# Designing a minibinder against a Gemmatimonadota methyltransferase

The target is a methyltransferase from a Gemmatimonadota bacterium, or possibly one domain of it.

Target sequence: MKLPKSPSPSLSKPSFAESVRAWVQKIPPGRVASYGDIAALAGSPRAARGVGAVLNGLAPGSDVPWWRVVNRSGRLTIPAELGLRTLQRTLLEREGVSFRPNGEIELERHHWAGPAGRRELDVDGVAS

Starting binder sequence: SFVFIIFEIFLKVLRELISDEEGDKEEIANLLKAFKKFMKSNRKDFSKEDYEQFEKLRERFYQ

Predicted structure:
Amino acid sequence: MKLPKSPSPSLSKPSFAESVRAWVQKIPPGRVASYGDIAALAGSPRAARGVGAVLNGLAPGSDVPWWRVVNRSGRLTIPAELGLRTLQRTLLEREGVSFRPNGEIELERHHWAGPAGRRELDVDGVAS
Amino acid sequence: SFVFIIFEIFLKVLRELISDEEGDKEEIANLLKAFKKFMKSNRKDFSKEDYEQFEKLRERFYQ
């Protein structure tokens, strides 16, 4: 993908962090992706922990929807002692995400793993 | 920083929930508790003005 808004006329490849932020931005409201899904979309399928680090380093004013990233089972793994798990759940529920009694998200209804499966993204993705 | 992103999201969500007459009061109370815990854990990052914003939300809800 070539971005005309790069700092110069010549385009450079996005870093892992840039790719992670771009893919997380594409997760639709009411849908969730795992850390591993995002790592794979960003080209480093074994780098799920790196996705977490990128999301922890988001700049002030970022609109990246970090709350839509969960583990493979649909469980919120952000530490509860900081109050962030309650916030993440609230944000997801406000988007219509359903949680099972065991605290896991109903992934059959809410899982998103990129545009390739259902071509749900048509903004800047090539759906082929 | 990420701390201030979270702070602003807490404020936004709580303002919306408290304004909703049909809002779940237990959910709001739990989120206020989480917000207080978050601010306490990150005390050095917040100013007096930031704590005043939290207290305004709390007062509005419990009034």

All structures and effects described here are computed predictions, plausible but not confirmed by measurement.

## The two helices against target W66 and L87

The first variant is I9→M + F10→M, both in the binder's helix 1. I9 lies against target W66, L87 and L91, and F10 against L87. The pair is predicted to be neutral, so the starting design remains the running best. M9 keeps L87 and L91 but trades W66 for target W67, M10 stays on L87, and binder V13 gains L91. This hydrophobic patch seems to accept flexible nonpolar side chains about as well as the originals.

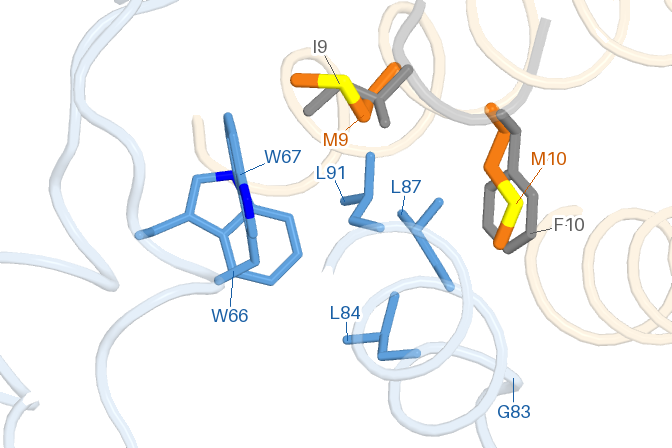
I9→M + F10→M near target W66, W67, L87 and L91, with old side chains in gray, new ones in orange and target residues in blue. These views use one predicted model apiece and draw its polar contacts as dashes; the description keeps to bonds found in a majority of the models.

Next is S1→D + L31→F. Binder S1 grazes target L58 and P60, while L31, in helix 2, rests on target T86 and L87. Predicted affinity falls sharply, and neither change is kept. D1 settles on P60, F31 touches L87 and T90, and binder F2 loses target W66. The bulky ring may shift the binder, though the new charge beside F2 could also be responsible.

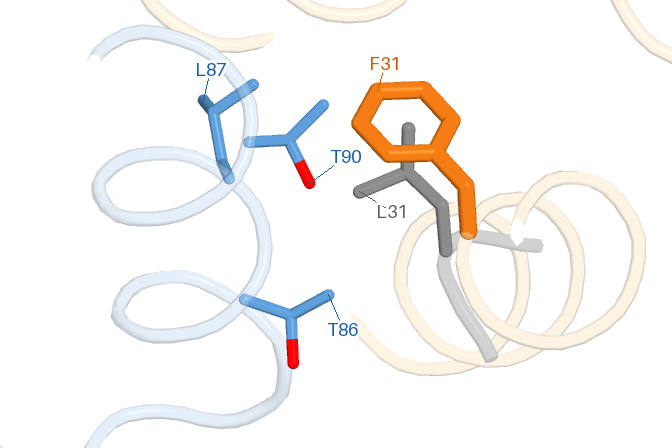
L31→F beside target T86, L87 and T90.

I5→V + V13→L alters two positions in helix 1. I5 covers the target loop at L58, A59 and P60, and V13 only just reaches target T90, L91 and R94. The variant is computed to be favorable and becomes the running best. V5 keeps the loop contacts, and L13 now sits against T90 and L91. Binder F2, F4 and I9 gain target L58, P60 and W67, respectively. A shorter side chain at one end and a longer one at the other may seat the helix more evenly, but their contributions cannot be separated.

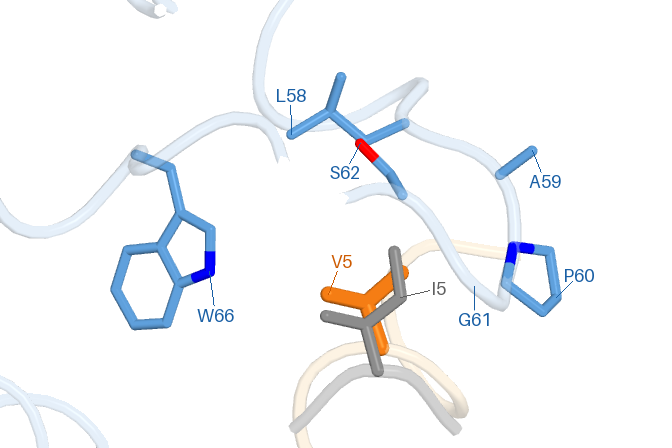
I5→V beside target L58, A59, P60 and W66.

In I9→N + S41→G, the binder's old isoleucine touches target W66, W67, L87 and L91, while the serine in helix 2 brushes target E81 and L82. Predicted affinity rises, and both changes are carried forward. N9 forms a hydrogen bond to W66 and still leans on L87. G41 makes only slight contact with L82, and binder K37 leaves E81. A well-placed hydrogen bond could repay the lost hydrophobic packing, although the glycine may contribute too.

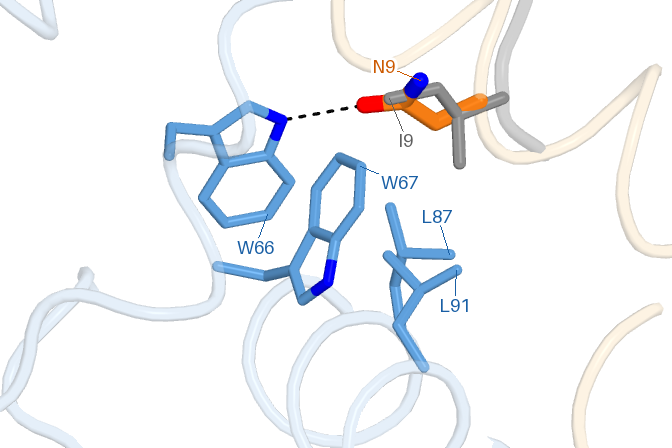
I9→N among target W66, W67, L87 and L91.

## The target loop at P60 and the helix around L87

F4→D + F10→M replaces two aromatic residues of binder helix 1, F4 on target P60 and F10 on target L87. It is predicted to be strongly deleterious and is dropped. Both new residues keep those partners, but binder F2 loses target L58, and binder L31 slides from target T90 to L87. F10→M was tolerated earlier, albeit with different neighbors, so suspicion falls mainly on the aspartate. A carboxylate is a poor substitute for an aromatic ring against proline.

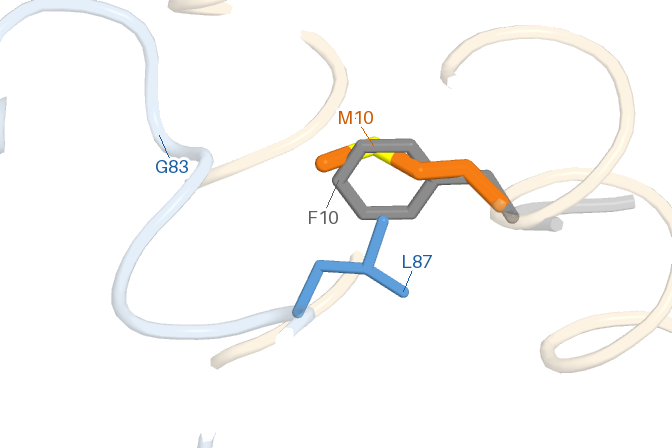
F10→M beside target G83 and L87.

With F4→V + L31→F, the binder residues replaced are F4, on target P60, and L31, which in the running best lies on target T86 and T90. The result is computed to be highly unfavorable, leaving the running best unchanged. V4 and F31 retain these partners, and binder V5 picks up target A59. However, binder I6 loses target L87, and binder E27 loses both T90 and its salt bridge to target R94. Both variants containing F31 fare badly, suggesting that the ring is too bulky here, though the smaller side chain on P60 may add to the cost.

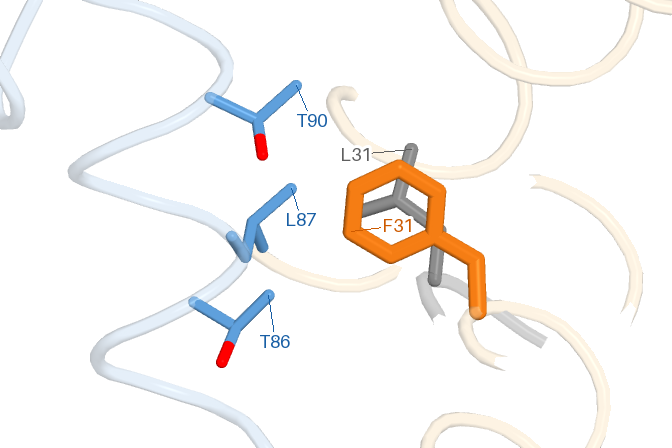
L31→F with target T86, L87 and T90.

## The target's W66 patch and the edge at T90 and R94

F2→Q + E27→N changes both helices. Binder F2 nestles among target L55, N56, L58 and W66, with a backbone hydrogen bond to the backbone of L58. Binder E27 touches target T90 and pairs with R94, close to the like charge of E93. Predicted affinity falls steeply, and the variant is set aside. Q2 keeps the backbone bond but packs only against N56, while N27 hardly reaches T90. Binder E8 also loses its hydrogen bond to target G61. New contacts from binder L13 and E16 to R94, and from F38 to target L82, do not compensate. Loss of aromatic packing at position 2 is a likely cause, though it is not isolated.

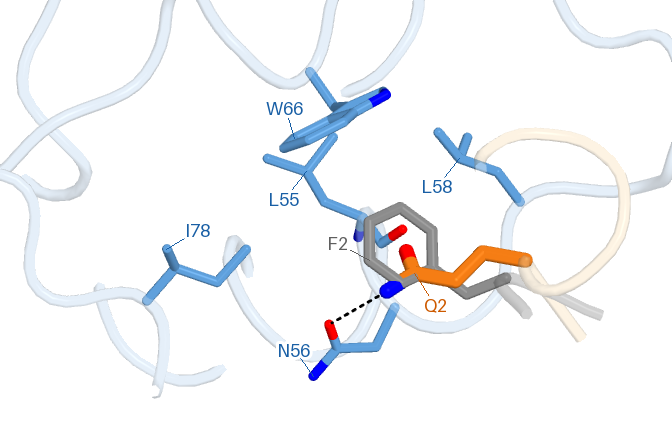
F2→Q among target L55, N56, L58, W66 and I78.

I6→V + L31→K shortens binder I6, which contacts target W66, L84 and L87, and puts a charge where binder L31 meets target T86 and T90. This pair is predicted to be very deleterious and is not kept. The binder can no longer be placed reliably, so there are no new contacts to interpret. One possibility is that lysine's charge is costly to bury against the target helix.

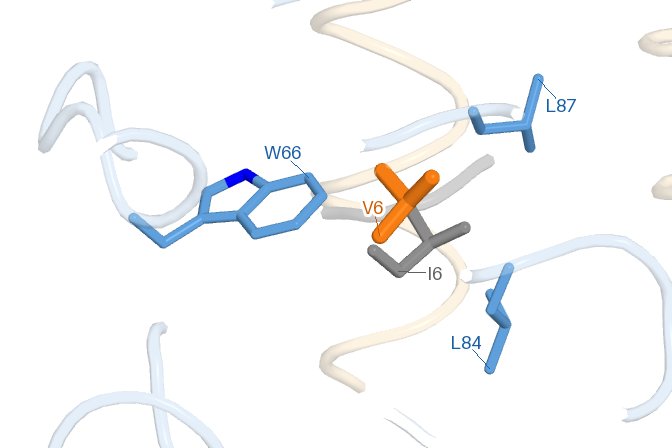
I6→V beside target W66, L84 and L87.

F2→M + E27→F swaps the binder's ring on target L55, N56, L58 and W66 for a flexible chain, and the glutamate on target T90 and R94 for a ring. The combination is computed to be strongly unfavorable, and the running best stands. No dependable pose emerges. Methionine may lack the flat surface that suits the W66 patch, and phenylalanine cannot form a salt bridge, so either change could matter.

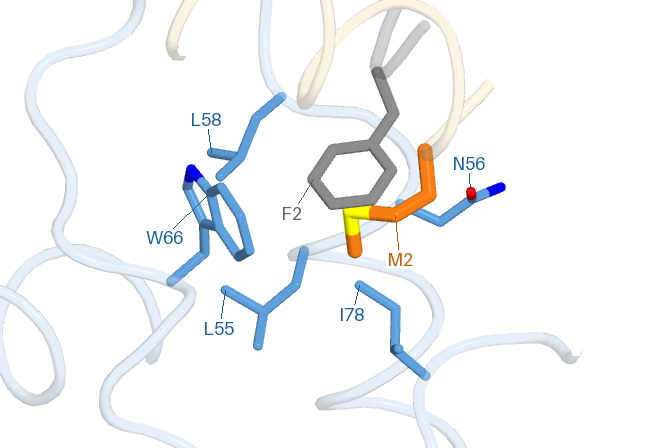
F2→M among target L55, N56, L58, W66 and I78.

E27→Q + K37→E alters two charges in binder helix 2. E27 sits on target T90 near E93 and R94, and K37 lies against target L82. Predicted affinity is essentially unchanged, and the changes are not adopted. Q27 keeps T90, shedding both the salt bridge and the nearby repulsion, and E37 keeps L82. Target R94 now pairs with binder E16 and touches binder L13. These effects may cancel, which suggests that the salt bridge from position 27 is replaceable.

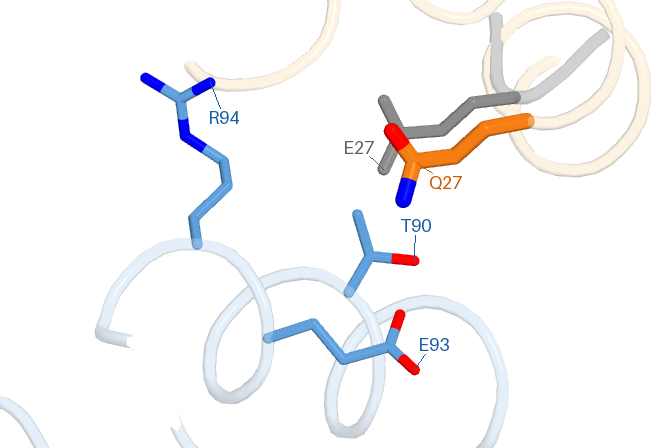
E27→Q beside target T90, E93 and R94.

In F2→W + L13→S, the binder's ring on target L55, N56, L58 and W66 grows, while its leucine on target T90 and L91 becomes small and polar. A large fall in predicted affinity rules the variant out. Its placement is too uncertain to read contacts from. Tryptophan may not fit where phenylalanine does, and serine probably leaves L91 uncovered.

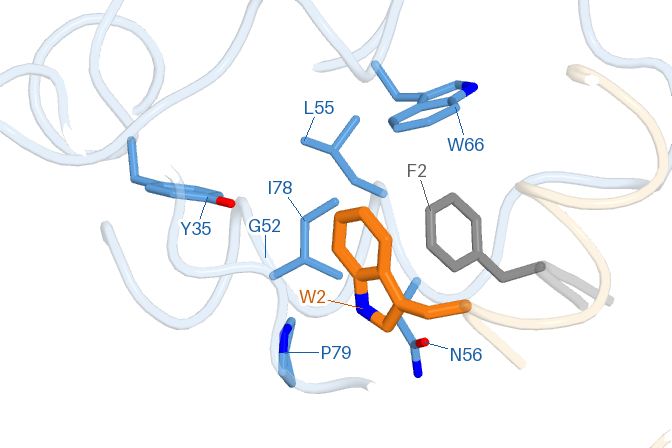
F2→W near target L55, N56, W66 and I78.

F10→P + E27→A removes the binder's ring on target L87 and trims the glutamate that meets target T90 and R94. It is predicted to be severely deleterious and is discarded. No convincing binding mode is found. Proline is the likelier culprit, since it lacks the backbone NH needed in the middle of helix 1, though alanine may also give up contact with T90.

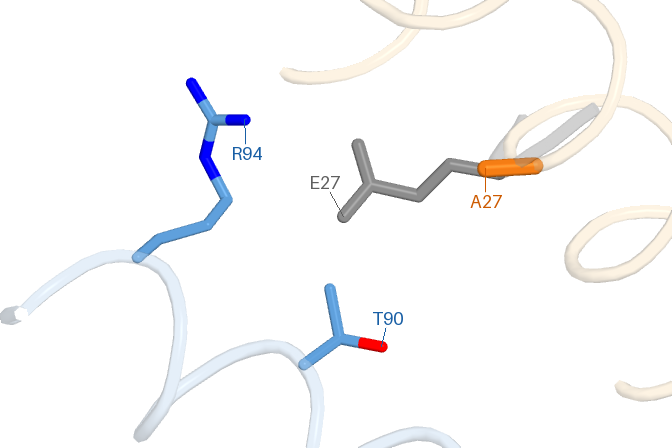
E27→A beside target T90 and R94, with the variant overlaid on the earlier design's pose.

## The target's flanking loops and the helix from L84 to L91

E8→V + N42→P involves binder E8, which touches target P60 and hydrogen bonds to the backbone of G61, and binder N42, in helix 2, which has no lasting target contact. The pair is computed to be very unfavorable and is not carried forward. Neither new residue holds a target contact. Binder F2 loses target L58, while binder L31 gains target L87. The missing hydrogen bond may loosen the hold on the loop, and proline may distort helix 2.

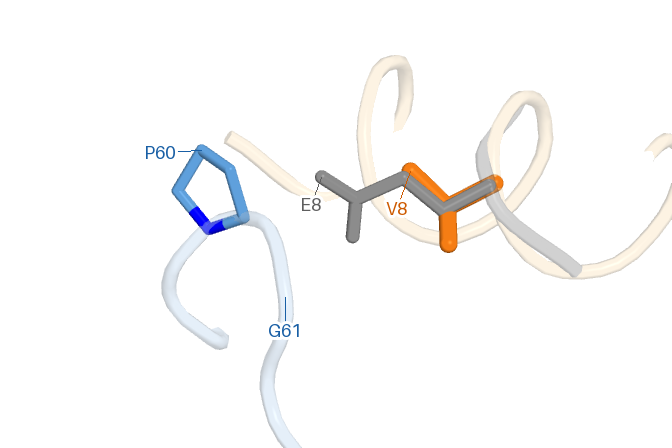
E8→V beside target P60 and G61.

L13→P + L31→I changes two binder leucines, L13 on target T90 and L91, and L31 on target T86 and T90. Predicted affinity falls far below that of the running best, so both leucines stay. The pose is unresolved. Proline probably disrupts helix 1 and removes the packing on L91, which would mask any effect of the milder isoleucine change.

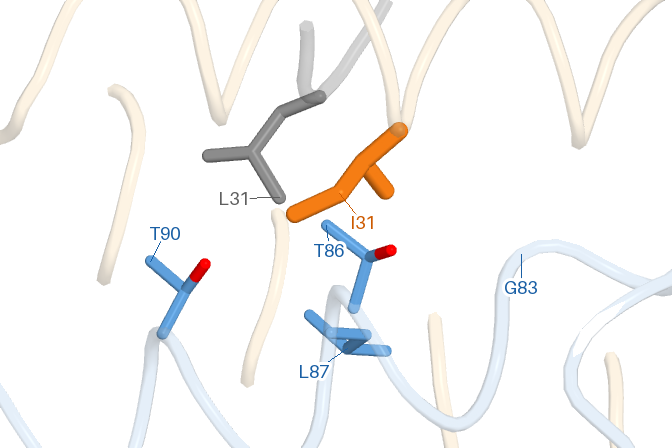
L31→I near target G83, T86, L87 and T90.

L13→V + F38→N restores the starting valine where binder L13 meets target T90 and L91, and replaces the helix 2 ring that covers target L84. It is predicted to be highly deleterious and is rejected. There is no trustworthy pose to inspect. Valine scarcely reached the target in the starting design, and asparagine is a poor partner for leucine, so both helices may lose hydrophobic support.

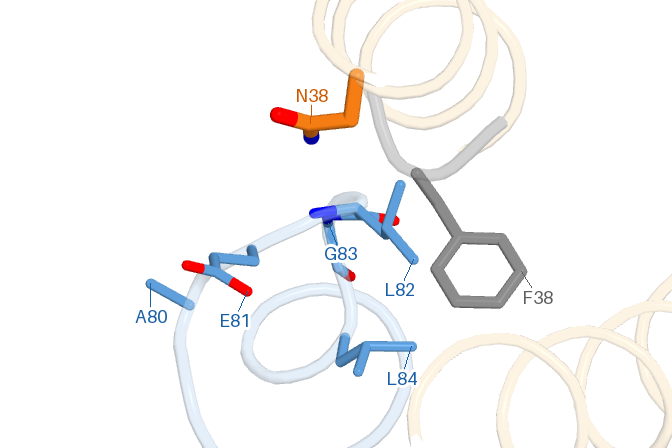
F38→N near target E81, L82, G83 and L84.

I6→A + E22→G shrinks binder I6, which lies against target W66, L84 and L87, and removes a side chain in the binder's loop that has no persistent target contact. The variant is predicted to be beneficial and becomes the running best. A6 only skims L84 and L87, while binder F2 leaves target L55 and L58 and gains L84. Alanine may make room for the ring to move, though glycine could also help by easing the turn between the helices. Since a small residue is tolerated at position 6, the earlier loss with I6→V + L31→K more likely reflects the lysine.

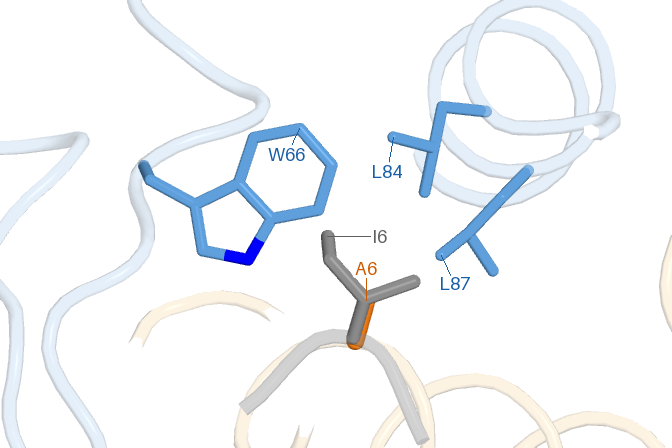
I6→A beside target W66, L84 and L87.

## The whole interface

This running best is the best design overall. It carries I5→V + I6→A + I9→N + V13→L + E22→G + S41→G, its predicted affinity is far above that of the start, and its interface is modelled with confidence.

Final binder sequence: SFVFVAFENFLKLLRELISDEGGDKEEIANLLKAFKKFMKGNRKDFSKEDYEQFEKLRERFYQ

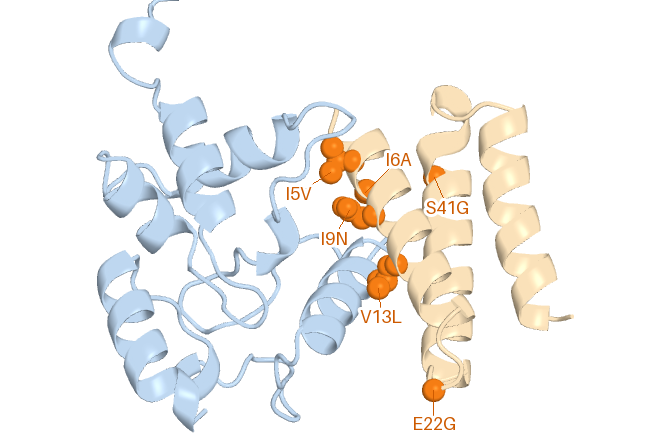
The final complex, with the target in pale blue, the binder in pale orange and side chains that differ from the start as orange spheres.

The predictions favor a largely hydrophobic face with a few well-placed polar groups. In helix 1, they favor phenylalanine at position 2 against target N56, W66, I78 and L84, with compact residues at position 5, on target L58, and at position 6. Binder F4 covers target P60, N9 hydrogen bonds to target W66, and a nonpolar residue at position 10 covers target L87. Leucine at position 13 reaches target T90 and L91, and binder L17 rests on target R94.

In helix 2, they favor leucine at position 31 on target T86 and T90, and phenylalanine at position 38 on target L84. Binder A34, never varied, fits against target G83 and T86. Charge appears more negotiable at positions 27 and 37, where Q27 and E37 together preserve the packing on target T90 and L82.

The predictions argue against replacing binder F2, F4 or F38, shortening L13, placing a ring or a charge at position 31, and putting proline in either helix. Binder E8 may also be worth keeping. Every variant pairs two changes, so each preference at a single position remains an inference.